# Mutating a minibinder against a pectinesterase inhibitor domain-containing protein from Phaseoleae

Target sequence: MFFLSDACCHDKVVDVKTICAKTKNPSFCSKLLNSMPGGVSGADFNSIMKYTFDVMHGNVTNTIELINKLIAKGNLDVSTKFHLEFCLGSFISAKNDVEYTREFFYSKDYGSVGFALDDTTHLSKACLAFPPRYKDSSLLPKYVEVLEQVIQIIGVIFNSFCMIA

Starting binder sequence: MNLSRFKELVKALFPSSLSREEIEELSEFLEEFLERRKEAFEQLAKIKSSERVEKYIKEYEEVLEEAREESEEFREER

Co-folded model of the target and the binder:
């Protein structure tokens, strides 16, 4: 996901159908955007981006909580312990990326927003891929899938509102 | 992330319980991941330098160097 650092971002009439049709899961996208407090209709670009960043931050936080619960169950074999500790580290790093995303967005450094979103995606995928040949049967793959969908929605919204001036 | 704990887990797995193929796969994964971490931190430091970013870069470089040293020692035993 790459955002142009020189992009000009303009408020437009929000069209949930058009935005969500560009995502891999339009039903999830519509549910997410229509859940925005105060409604999504008439929302400005900054309000929608702030909302979706808050959702992303919550998803990362919830994923860390899940990983900590899975570790705390105990009786983990070595591969599962290795996997979950790696995932914990990956999602702590992802939380930092999400916090940097907000700073970059408010300073209008959209290139760095795109980089941080891409890195968050990489960290979530790396968690599920480590160690090689490990199969995670917990809820963790579902949490990662939801996070990746939120990140995709953020990218589609940004590209709908922002262009080179 | 607790890099000391991660280093301990890597060392526990590397020399004794893994096949040669598994060690090669693990080493390739870790090298690619850690090079990506270094790239990510360097990119962020270009825009926002901080003690926290520099600390993470140093810690990940240490983990990568240790993994390379363990992999070389294993191959030399053969």
């Amino acid at each position: 996901m790459f955002f142009l650092s020189d992009a000009c971002c303009h408020d437009k009439v929000v069209d949930v159908k058009t935005i969500c049709a560009k995502t891999k899961n339009p039903s999830f996208c519509s549910k997410l955007l229509n859940s925005m407090p105060g409604g999504v209709s008439g929302a400005d670009f900054n309000s929608i981006m702030k909302y979706t960043f808050d959702v992303m931050h919550g998803n990362v936080t919830n994923t860390i909580e899940l990983i900590n619960k899975l570790i705390a169950k105990g009786n983990l074999d070595v591969s599962t312990k290795f996997h979950l500790e790696f995932c914990l580290g990956s999602f702590i790093s992802a939380k930092n990326d999400v916090e940097y995303t907000r700073e970059f967005f408010y300073s209008k450094d959209y290139g760095s927003v795109g980089f941080a979103l891409d890195d968050t995606t990489h960290l979530s995928k790396a968690c599920l891929a480590f160690p090689p040949r490990y199969k995670d049967s917990s809820l963790l793959p579902k949490y990662v899938e939801v996070l990746e969908q939120v990140i995709q929605i953020i990218g589609v919204i940004f590209n709908s509102f922002c262009m080179i001036a | 992330m607790n890099l000391s704990r991660f280093k301990e887990l890597v060392k526990a797995l590397f020399p004794s319980s893994l096949s040669r193929e598994e060690i090669e796969e693990l080493s390739e994964f870790l090298e690619e991941f850690l090079e990506r971490r270094k790239e990510a931190f360097e990119q962020l430091a270009k825009i926002k330098s901080s003690e926290r970013v520099e600390k993470y870069i140093k810690e990940y470089e240490e983990v990568l160097e240790e993994a390379r040293e363990e992999s070389e020692e294993f191959r030399e035993e053969r």

The structures and binding effects described here, however plausible, are computed and not measured.

## Arg36 to Phe, Glu39 to Arg, Leu44 to Asn, Lys48 to Leu

Modelled with the target, this design seems a far weaker binder than the starting sequence, our first reference. The mutations, in and just after binder helix 2, remove salt bridges to target Asp119 and Glu103 and put a polar residue where leucine met target Tyr100, Phe104 and Phe115. No reliable pose emerges, so the new contacts are unknown.

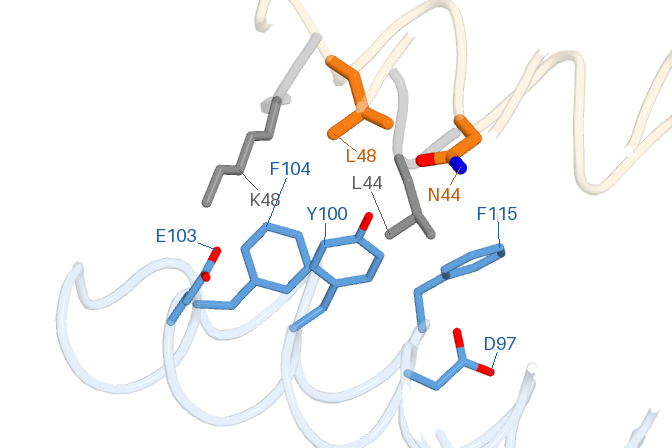
Leu44 to Asn and Lys48 to Leu overlaid on the earlier pose near target Tyr100, Glu103, Phe104 and Phe115, with old side chains gray, new ones orange and target residues blue. Only one of the repeated predictions is pictured each time, with dashes for its possible hydrogen bonds; the discussion ignores those that don't recur across predictions.

## Glu32 to Lys, Arg37 to Gln, Leu44 to Phe, Lys48 to Arg

With these mutations, predicted affinity rises sharply. The binder shifts, and Phe44 lies against target Phe104, Ser112 and Phe115, a patch that suits an aromatic ring. Arg48 touches target Phe104 and pairs with Asp109 in place of Glu103. Gln37 trades a salt bridge with target Asp119 for a hydrogen bond, while Lys32 makes no lasting contact. All four are carried into the new reference.

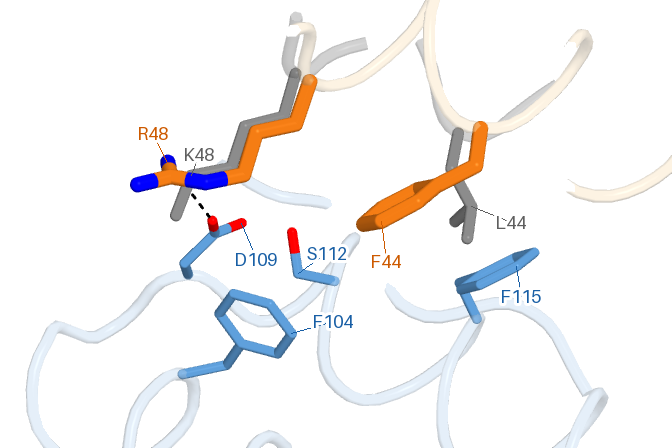
Leu44 to Phe and Lys48 to Arg near target Phe104, Asp109 and Phe115, with the old binder overlaid on the new pose.

## Phe33 to Leu, Arg36 to Leu, Arg48 to Lys, Arg52 to Ile

These mutations yield a binder predicted to grip far less firmly than the reference. No convincing pose is found. Phe33 had covered target Phe86, Leu123 and Ala126, which leucine may be too small to span. The three arginines had met target His122, Asp109 and Tyr100, so several losses could contribute.

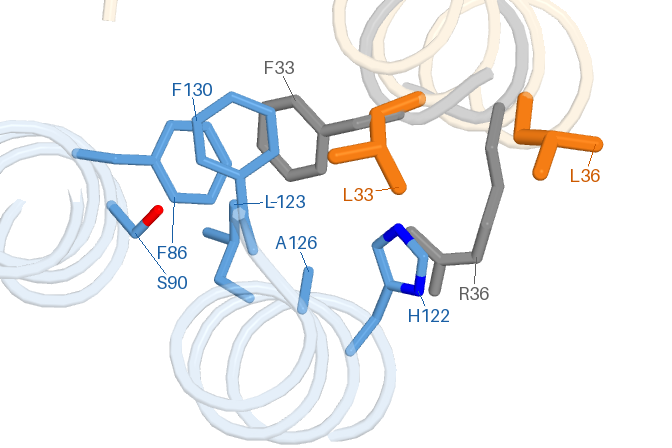
Phe33 to Leu and Arg36 to Leu near target Phe86, His122 and Leu123.

## Phe6 to Trp, Ala12 to Gly, Phe33 to Val, Ala40 to Gly

This combination seems to hurt predicted binding badly. Again the pose is uncertain. Tryptophan may crowd the spot where Phe6, in helix 1, met target Phe86 and Gly89, while valine probably underfills the space Phe33 occupied. The two glycines may also loosen their helices.

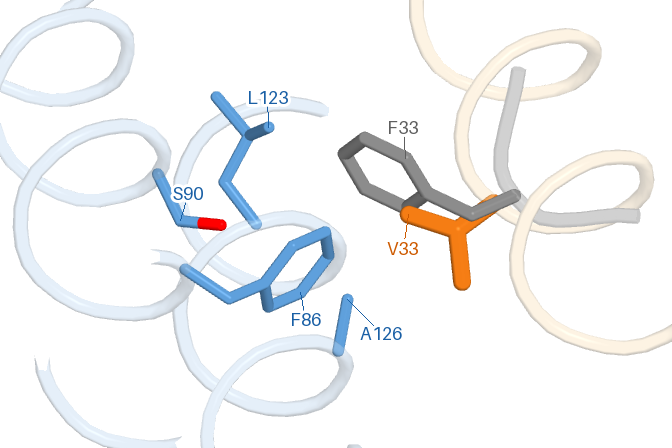
Phe33 to Val near target Phe86, Leu123 and Ala126.

## Met1 to Trp, Leu30 to Ile, Arg48 to Leu, Arg52 to Gln

These mutations make the binder bind far worse in the model. The pose shifts, with Trp1 resting on target Phe86 and hydrogen-bonding to Ser90. However, positions 30, 48 and 52 let go of the target, and the salt bridge to its Asp109 disappears. New contacts at one end need not repay losses elsewhere.

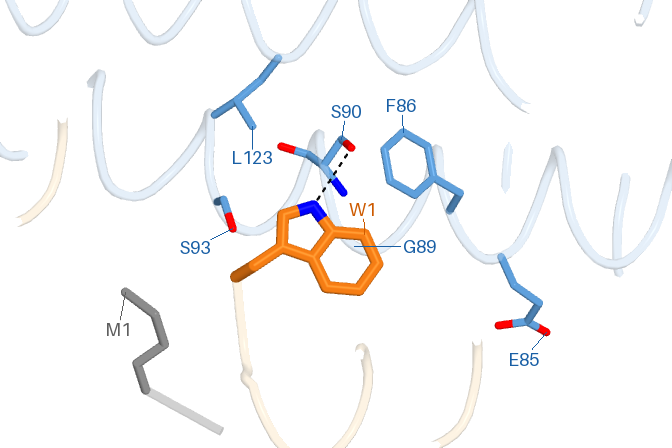
Met1 to Trp near target Phe86, Ser90 and Ser93, with the old binder overlaid on the new pose.

## Leu26 to Ile, Arg36 to Glu, Ala40 to Gly, Phe44 to Leu

In this design, the predicted hold is essentially unchanged, and the reference stays. Ile26 still meets target Phe130 and Pro131, and Glu36 hydrogen-bonds to target His122 despite the reversed charge. Gly40, like alanine, only grazes target Phe115. Leu44 keeps target Phe115 but loses Phe104 and Ser112, suggesting that the ring at 44 is dispensable here.

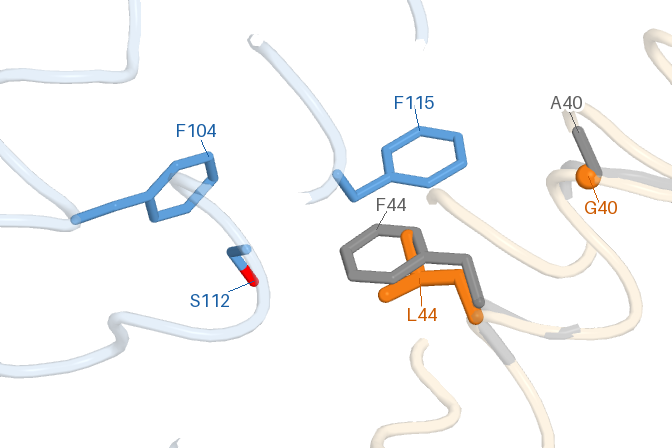
Phe44 to Leu and Ala40 to Gly near target Phe104, Ser112 and Phe115.

## Arg5 to Ala, Phe6 to Leu, Ala12 to Asn, Phe44 to Leu

Modelled in the complex, this design seems to bind much like the reference, which is retained. Ala5 gives up the salt bridge to target Glu85, but Leu6 still covers target Phe86 and Gly89, and Asn12 still touches target Phe82. Leu44 again keeps only target Phe115. A new salt bridge from binder Arg52 to target Glu103 may offset the losses.

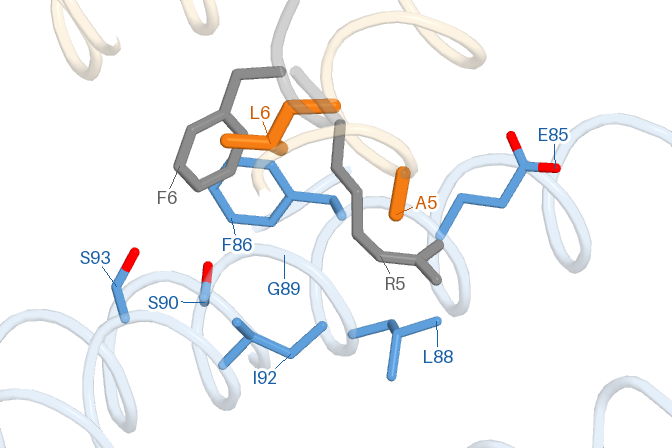
Arg5 to Ala and Phe6 to Leu near target Glu85, Phe86 and Gly89.

## Phe6 to Glu, Leu9 to Met, Phe29 to Ile, Arg36 to Tyr

When you introduce these mutations, predicted affinity falls steeply. Glu6 and Ile29 both lose target Phe86, plausibly because a charge suits that nonpolar surface poorly and isoleucine has less reach than phenylalanine. Met9 adds a contact with target Phe130, and Tyr36 rests on target His122 without arginine's hydrogen bond.

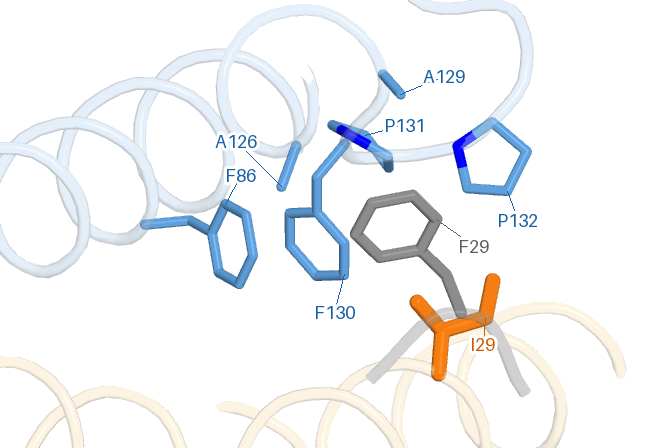
Phe29 to Ile near target Phe86, Ala129 and Phe130.

## Asn2 to Leu, Leu26 to Ile, Ala40 to Gly, Phe41 to Tyr

These mutations yield a binder predicted to grip more firmly than the reference. Tyr41, in helix 2, keeps its ring against target Phe115 and adds a hydrogen bond to Asp97 through its hydroxyl. That is the likeliest gain, though it is not isolated: Ile26 and Gly40 keep their predecessors' contacts, and Leu2 has no stable partner. All four enter the new reference.

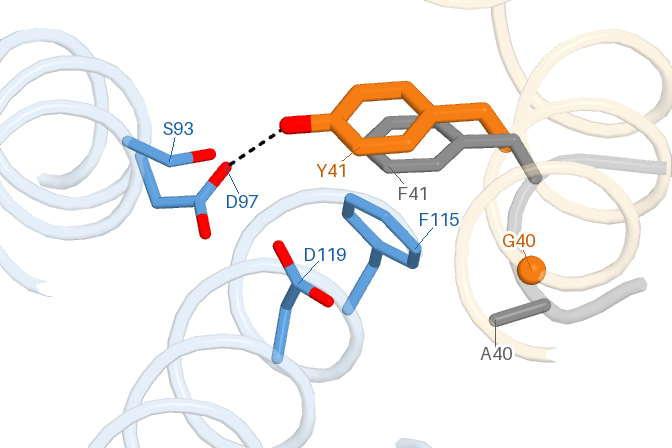
Phe41 to Tyr and Ala40 to Gly near target Asp97 and Phe115.

## Leu13 to Ile, Ser16 to Lys, Ile26 to Phe, Phe33 to Met

These changes seem to do considerable harm to predicted binding. Ile13 stays on target Phe82, but Lys16, in the following loop, leaves it. Phe26 trades target Phe130 for Phe82 and Pro132, while Met33 trades target Leu123 for Phe130. Binder Phe29 also loses target Phe86, suggesting that the hydrophobic cluster fits less well.

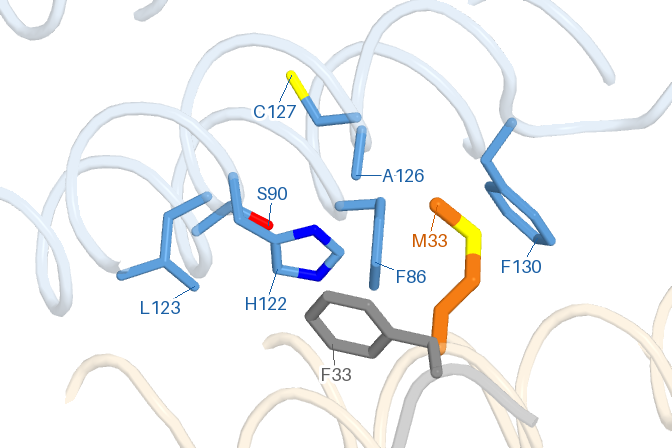
Phe33 to Met near target Phe86, Leu123, Ala126 and Phe130.

## Arg5 to His, Glu25 to Gln, Arg36 to Asn, Gly40 to Ala

With these mutations, the binder is expected to bind no differently, so the reference stands. His5 preserves the contacts with target Leu88, Gly89 and Ile92, and Asn36 and Ala40 only brush the target. Salt bridges from positions 5 and 25 to target Glu85 and Arg133 both vanish, so neither appears essential.

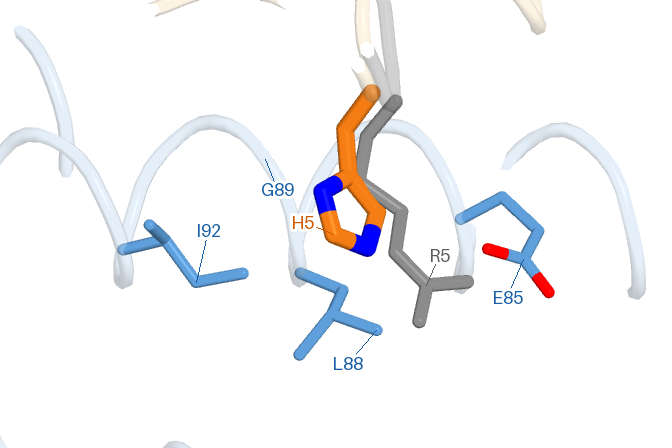
Arg5 to His near target Glu85, Leu88, Gly89 and Ile92.

## Arg5 to Glu, Leu13 to Trp, Leu18 to Ile, Arg52 to Glu

In this design, the modelled hold is much weaker. Trp13 spreads over target Val78, Ser79, Phe82 and Pro131, but the pose shifts and the other three mutated residues disengage. Glu5 may be repelled by target Glu85, and the bulky tryptophan may displace helix 1, whose Leu9 loses target Phe86.

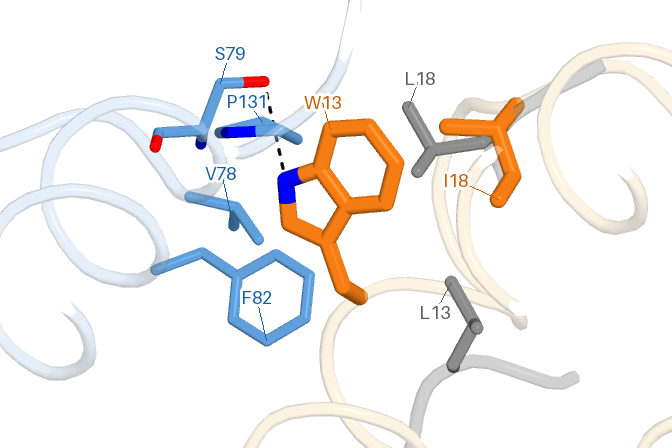
Leu13 to Trp and Leu18 to Ile near target Val78, Ser79 and Phe82, with the old binder overlaid on the new pose.

## Ser17 to Pro, Ile23 to Thr, Tyr41 to Phe, Tyr56 to Ser

Modelled with the target, this design seems a weaker binder. Pro17 settles on target Val78, and position 23 remains out of contact. Phe41 keeps target Phe115 but cannot hydrogen-bond to Asp97, while Ser56, in helix 3, loses tyrosine's packing and hydrogen bond with target Asn96. Either missing tyrosine could explain the decline.

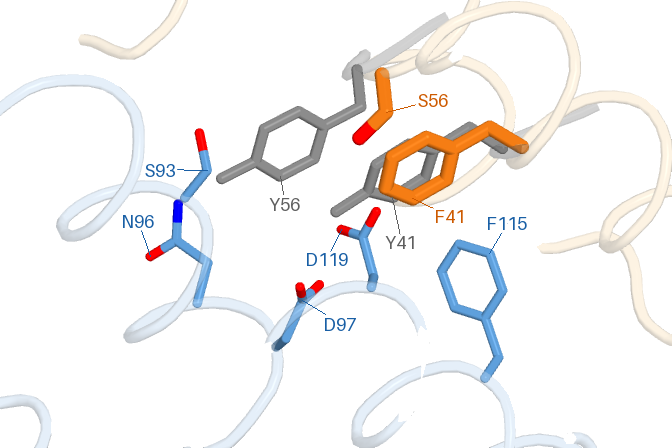
Tyr41 to Phe and Tyr56 to Ser near target Asn96, Asp97 and Phe115.

## Leu9 to Glu, Leu13 to Val, Glu25 to Arg, Tyr41 to Phe

Once these mutations are in place, computed affinity drops sharply. The pose shifts, with Glu9 beside target Glu85 and Arg25 beside target Arg133, both probably repulsive pairings. Position 9 also loses target Phe82, Phe86 and Phe130. Val13 stays on target Phe82, and Phe41 again lacks the bond to target Asp97.

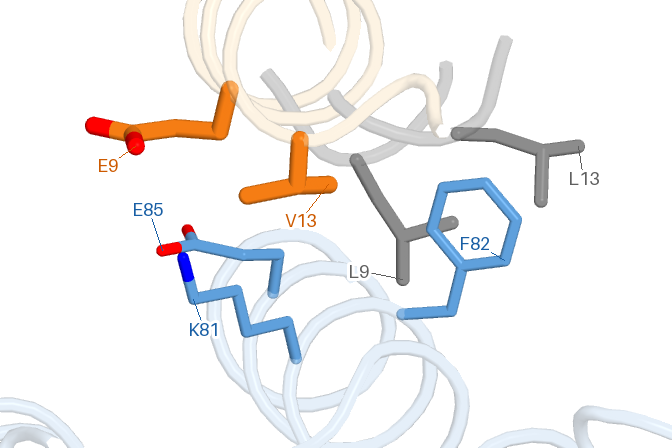
Leu9 to Glu and Leu13 to Val near target Phe82 and Glu85, with the old binder overlaid on the new pose.

## Leu18 to Met, Ile26 to Leu, Gln37 to Met, Ile47 to Pro

These mutations give a much looser predicted grip than the reference. In a shifted pose, Met18 leaves target Val78 and Phe82, and Met37 loses glutamine's hydrogen bonds to target Asp119 and His122. Pro47 leaves target Phe2 and Gly111 and may distort helix 2. Leu26 keeps target Phe130 and, having served in earlier references, is a less likely cause.

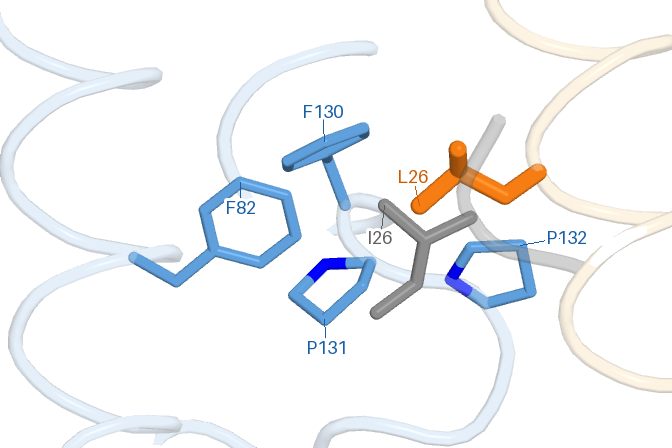
Ile26 to Leu near target Phe82, Phe130 and Pro131.

## Arg5 to Thr, Gly40 to Trp, Ile47 to Lys, Arg48 to Leu

This set seems to hurt modelled binding severely. Thr5 retains only target Gly89, although alanine was tolerated there earlier. Trp40 gains target Phe115, Ala116 and Asp119, but Lys47 loses contact and Leu48 cannot pair with target Asp109. Bulk at 40 and losses at the end of helix 2 are both plausible causes.

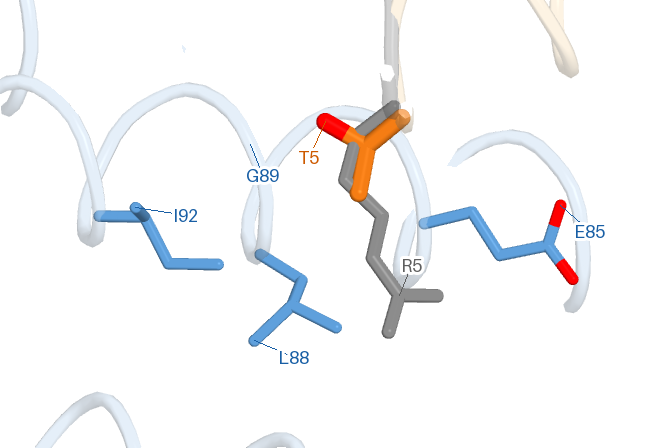
Arg5 to Thr near target Glu85, Leu88, Gly89 and Ile92.

## Ser16 to Gly, Leu30 to Trp, Gly40 to Tyr, Ile47 to Met

These mutations make predicted binding far worse. Tyr40 touches target Phe115 and hydrogen-bonds to Asp97, yet Gly16 loses target Phe82, Trp30 loses target Phe130, and Met47 merely skims target Ser112. The larger rings may disturb the fit, but the contacts do not settle the cause.

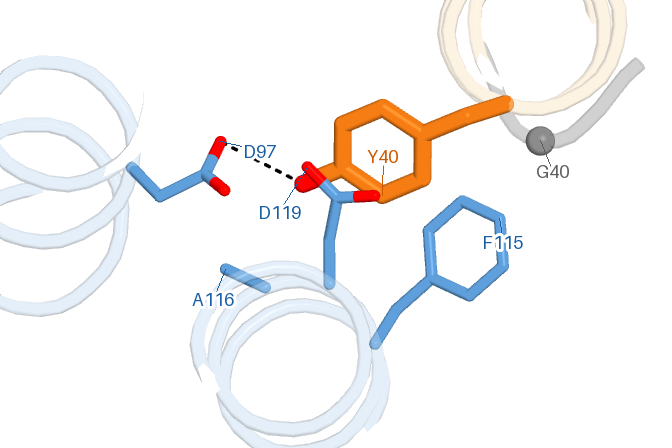
Gly40 to Tyr near target Asp97, Phe115 and Asp119.

## Phe6 to Leu, Ile26 to Leu, Phe29 to Leu, Arg48 to Ala

In this design, the predicted hold is far weaker. Leu6 and Leu29 both lose steady contact, including with target Phe86. Leu26 moves to target Phe82, and Ala48 loses the salt bridge to target Asp109. Since leucine was tolerated at 6 and 26 before, positions 29 and 48 are the stronger suspects.

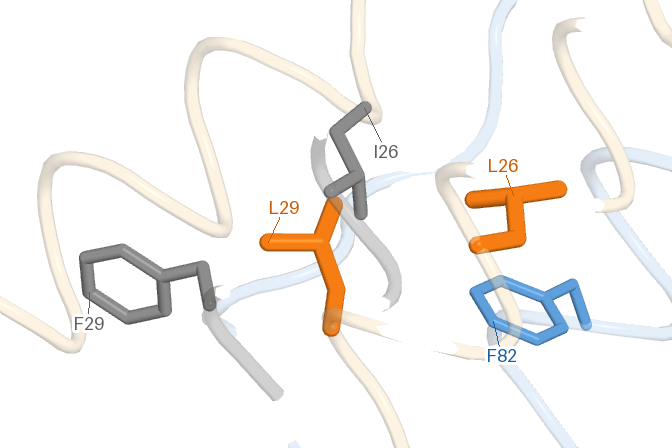
Phe29 to Leu and Ile26 to Leu near target Phe82, with the old binder overlaid on the new pose.

## The final design

The best design is the reference that introduced Tyr41. It carries Asn2 to Leu, Leu26 to Ile, Glu32 to Lys, Arg37 to Gln, Ala40 to Gly, Phe41 to Tyr, Leu44 to Phe and Lys48 to Arg. It is predicted to bind far better than the start, with a confidently modelled interface.

Final sequence: MLLSRFKELVKALFPSSLSREEIEEISEFLEKFLERQKEGYEQFAKIRSSERVEKYIKEYEEVLEEAREESEEFREER

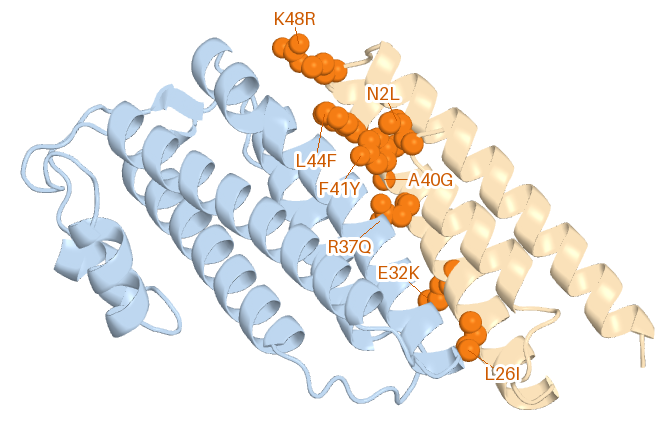
The final complex, with the target pale blue, the binder pale orange and side chains that differ from the start as orange spheres.

## What this target wants from a binder

Because mutations came in groups, each preference is an inference. The predictions favor hydrophobic cover for target Phe82, Phe86, Leu123 and Phe130: phenylalanine at binder positions 29 and 33, leucine at 9, 13, 18 and 30, isoleucine or leucine at 26, and phenylalanine at 6, where leucine is sometimes tolerated.

Around target Phe104 and Phe115, they favor phenylalanine or leucine at binder position 44, isoleucine at 47, and glycine or alanine at 40. The favored polar links run from binder Gln37 to target Asp119 and His122, Tyr41 to target Asp97, Arg48 to target Asp109, and Tyr56 to target Asn96, with Arg52 resting on target Tyr100. Binder position 36 accepts arginine, glutamate or asparagine, and the salt bridges from 5 and 25 appear optional.

The predictions argue against like charges beside target Glu85 or Arg133, charged residues within the hydrophobic cluster, replacing Phe29, Phe33 or Arg48, and adding large rings at binder positions 13, 30 or 40.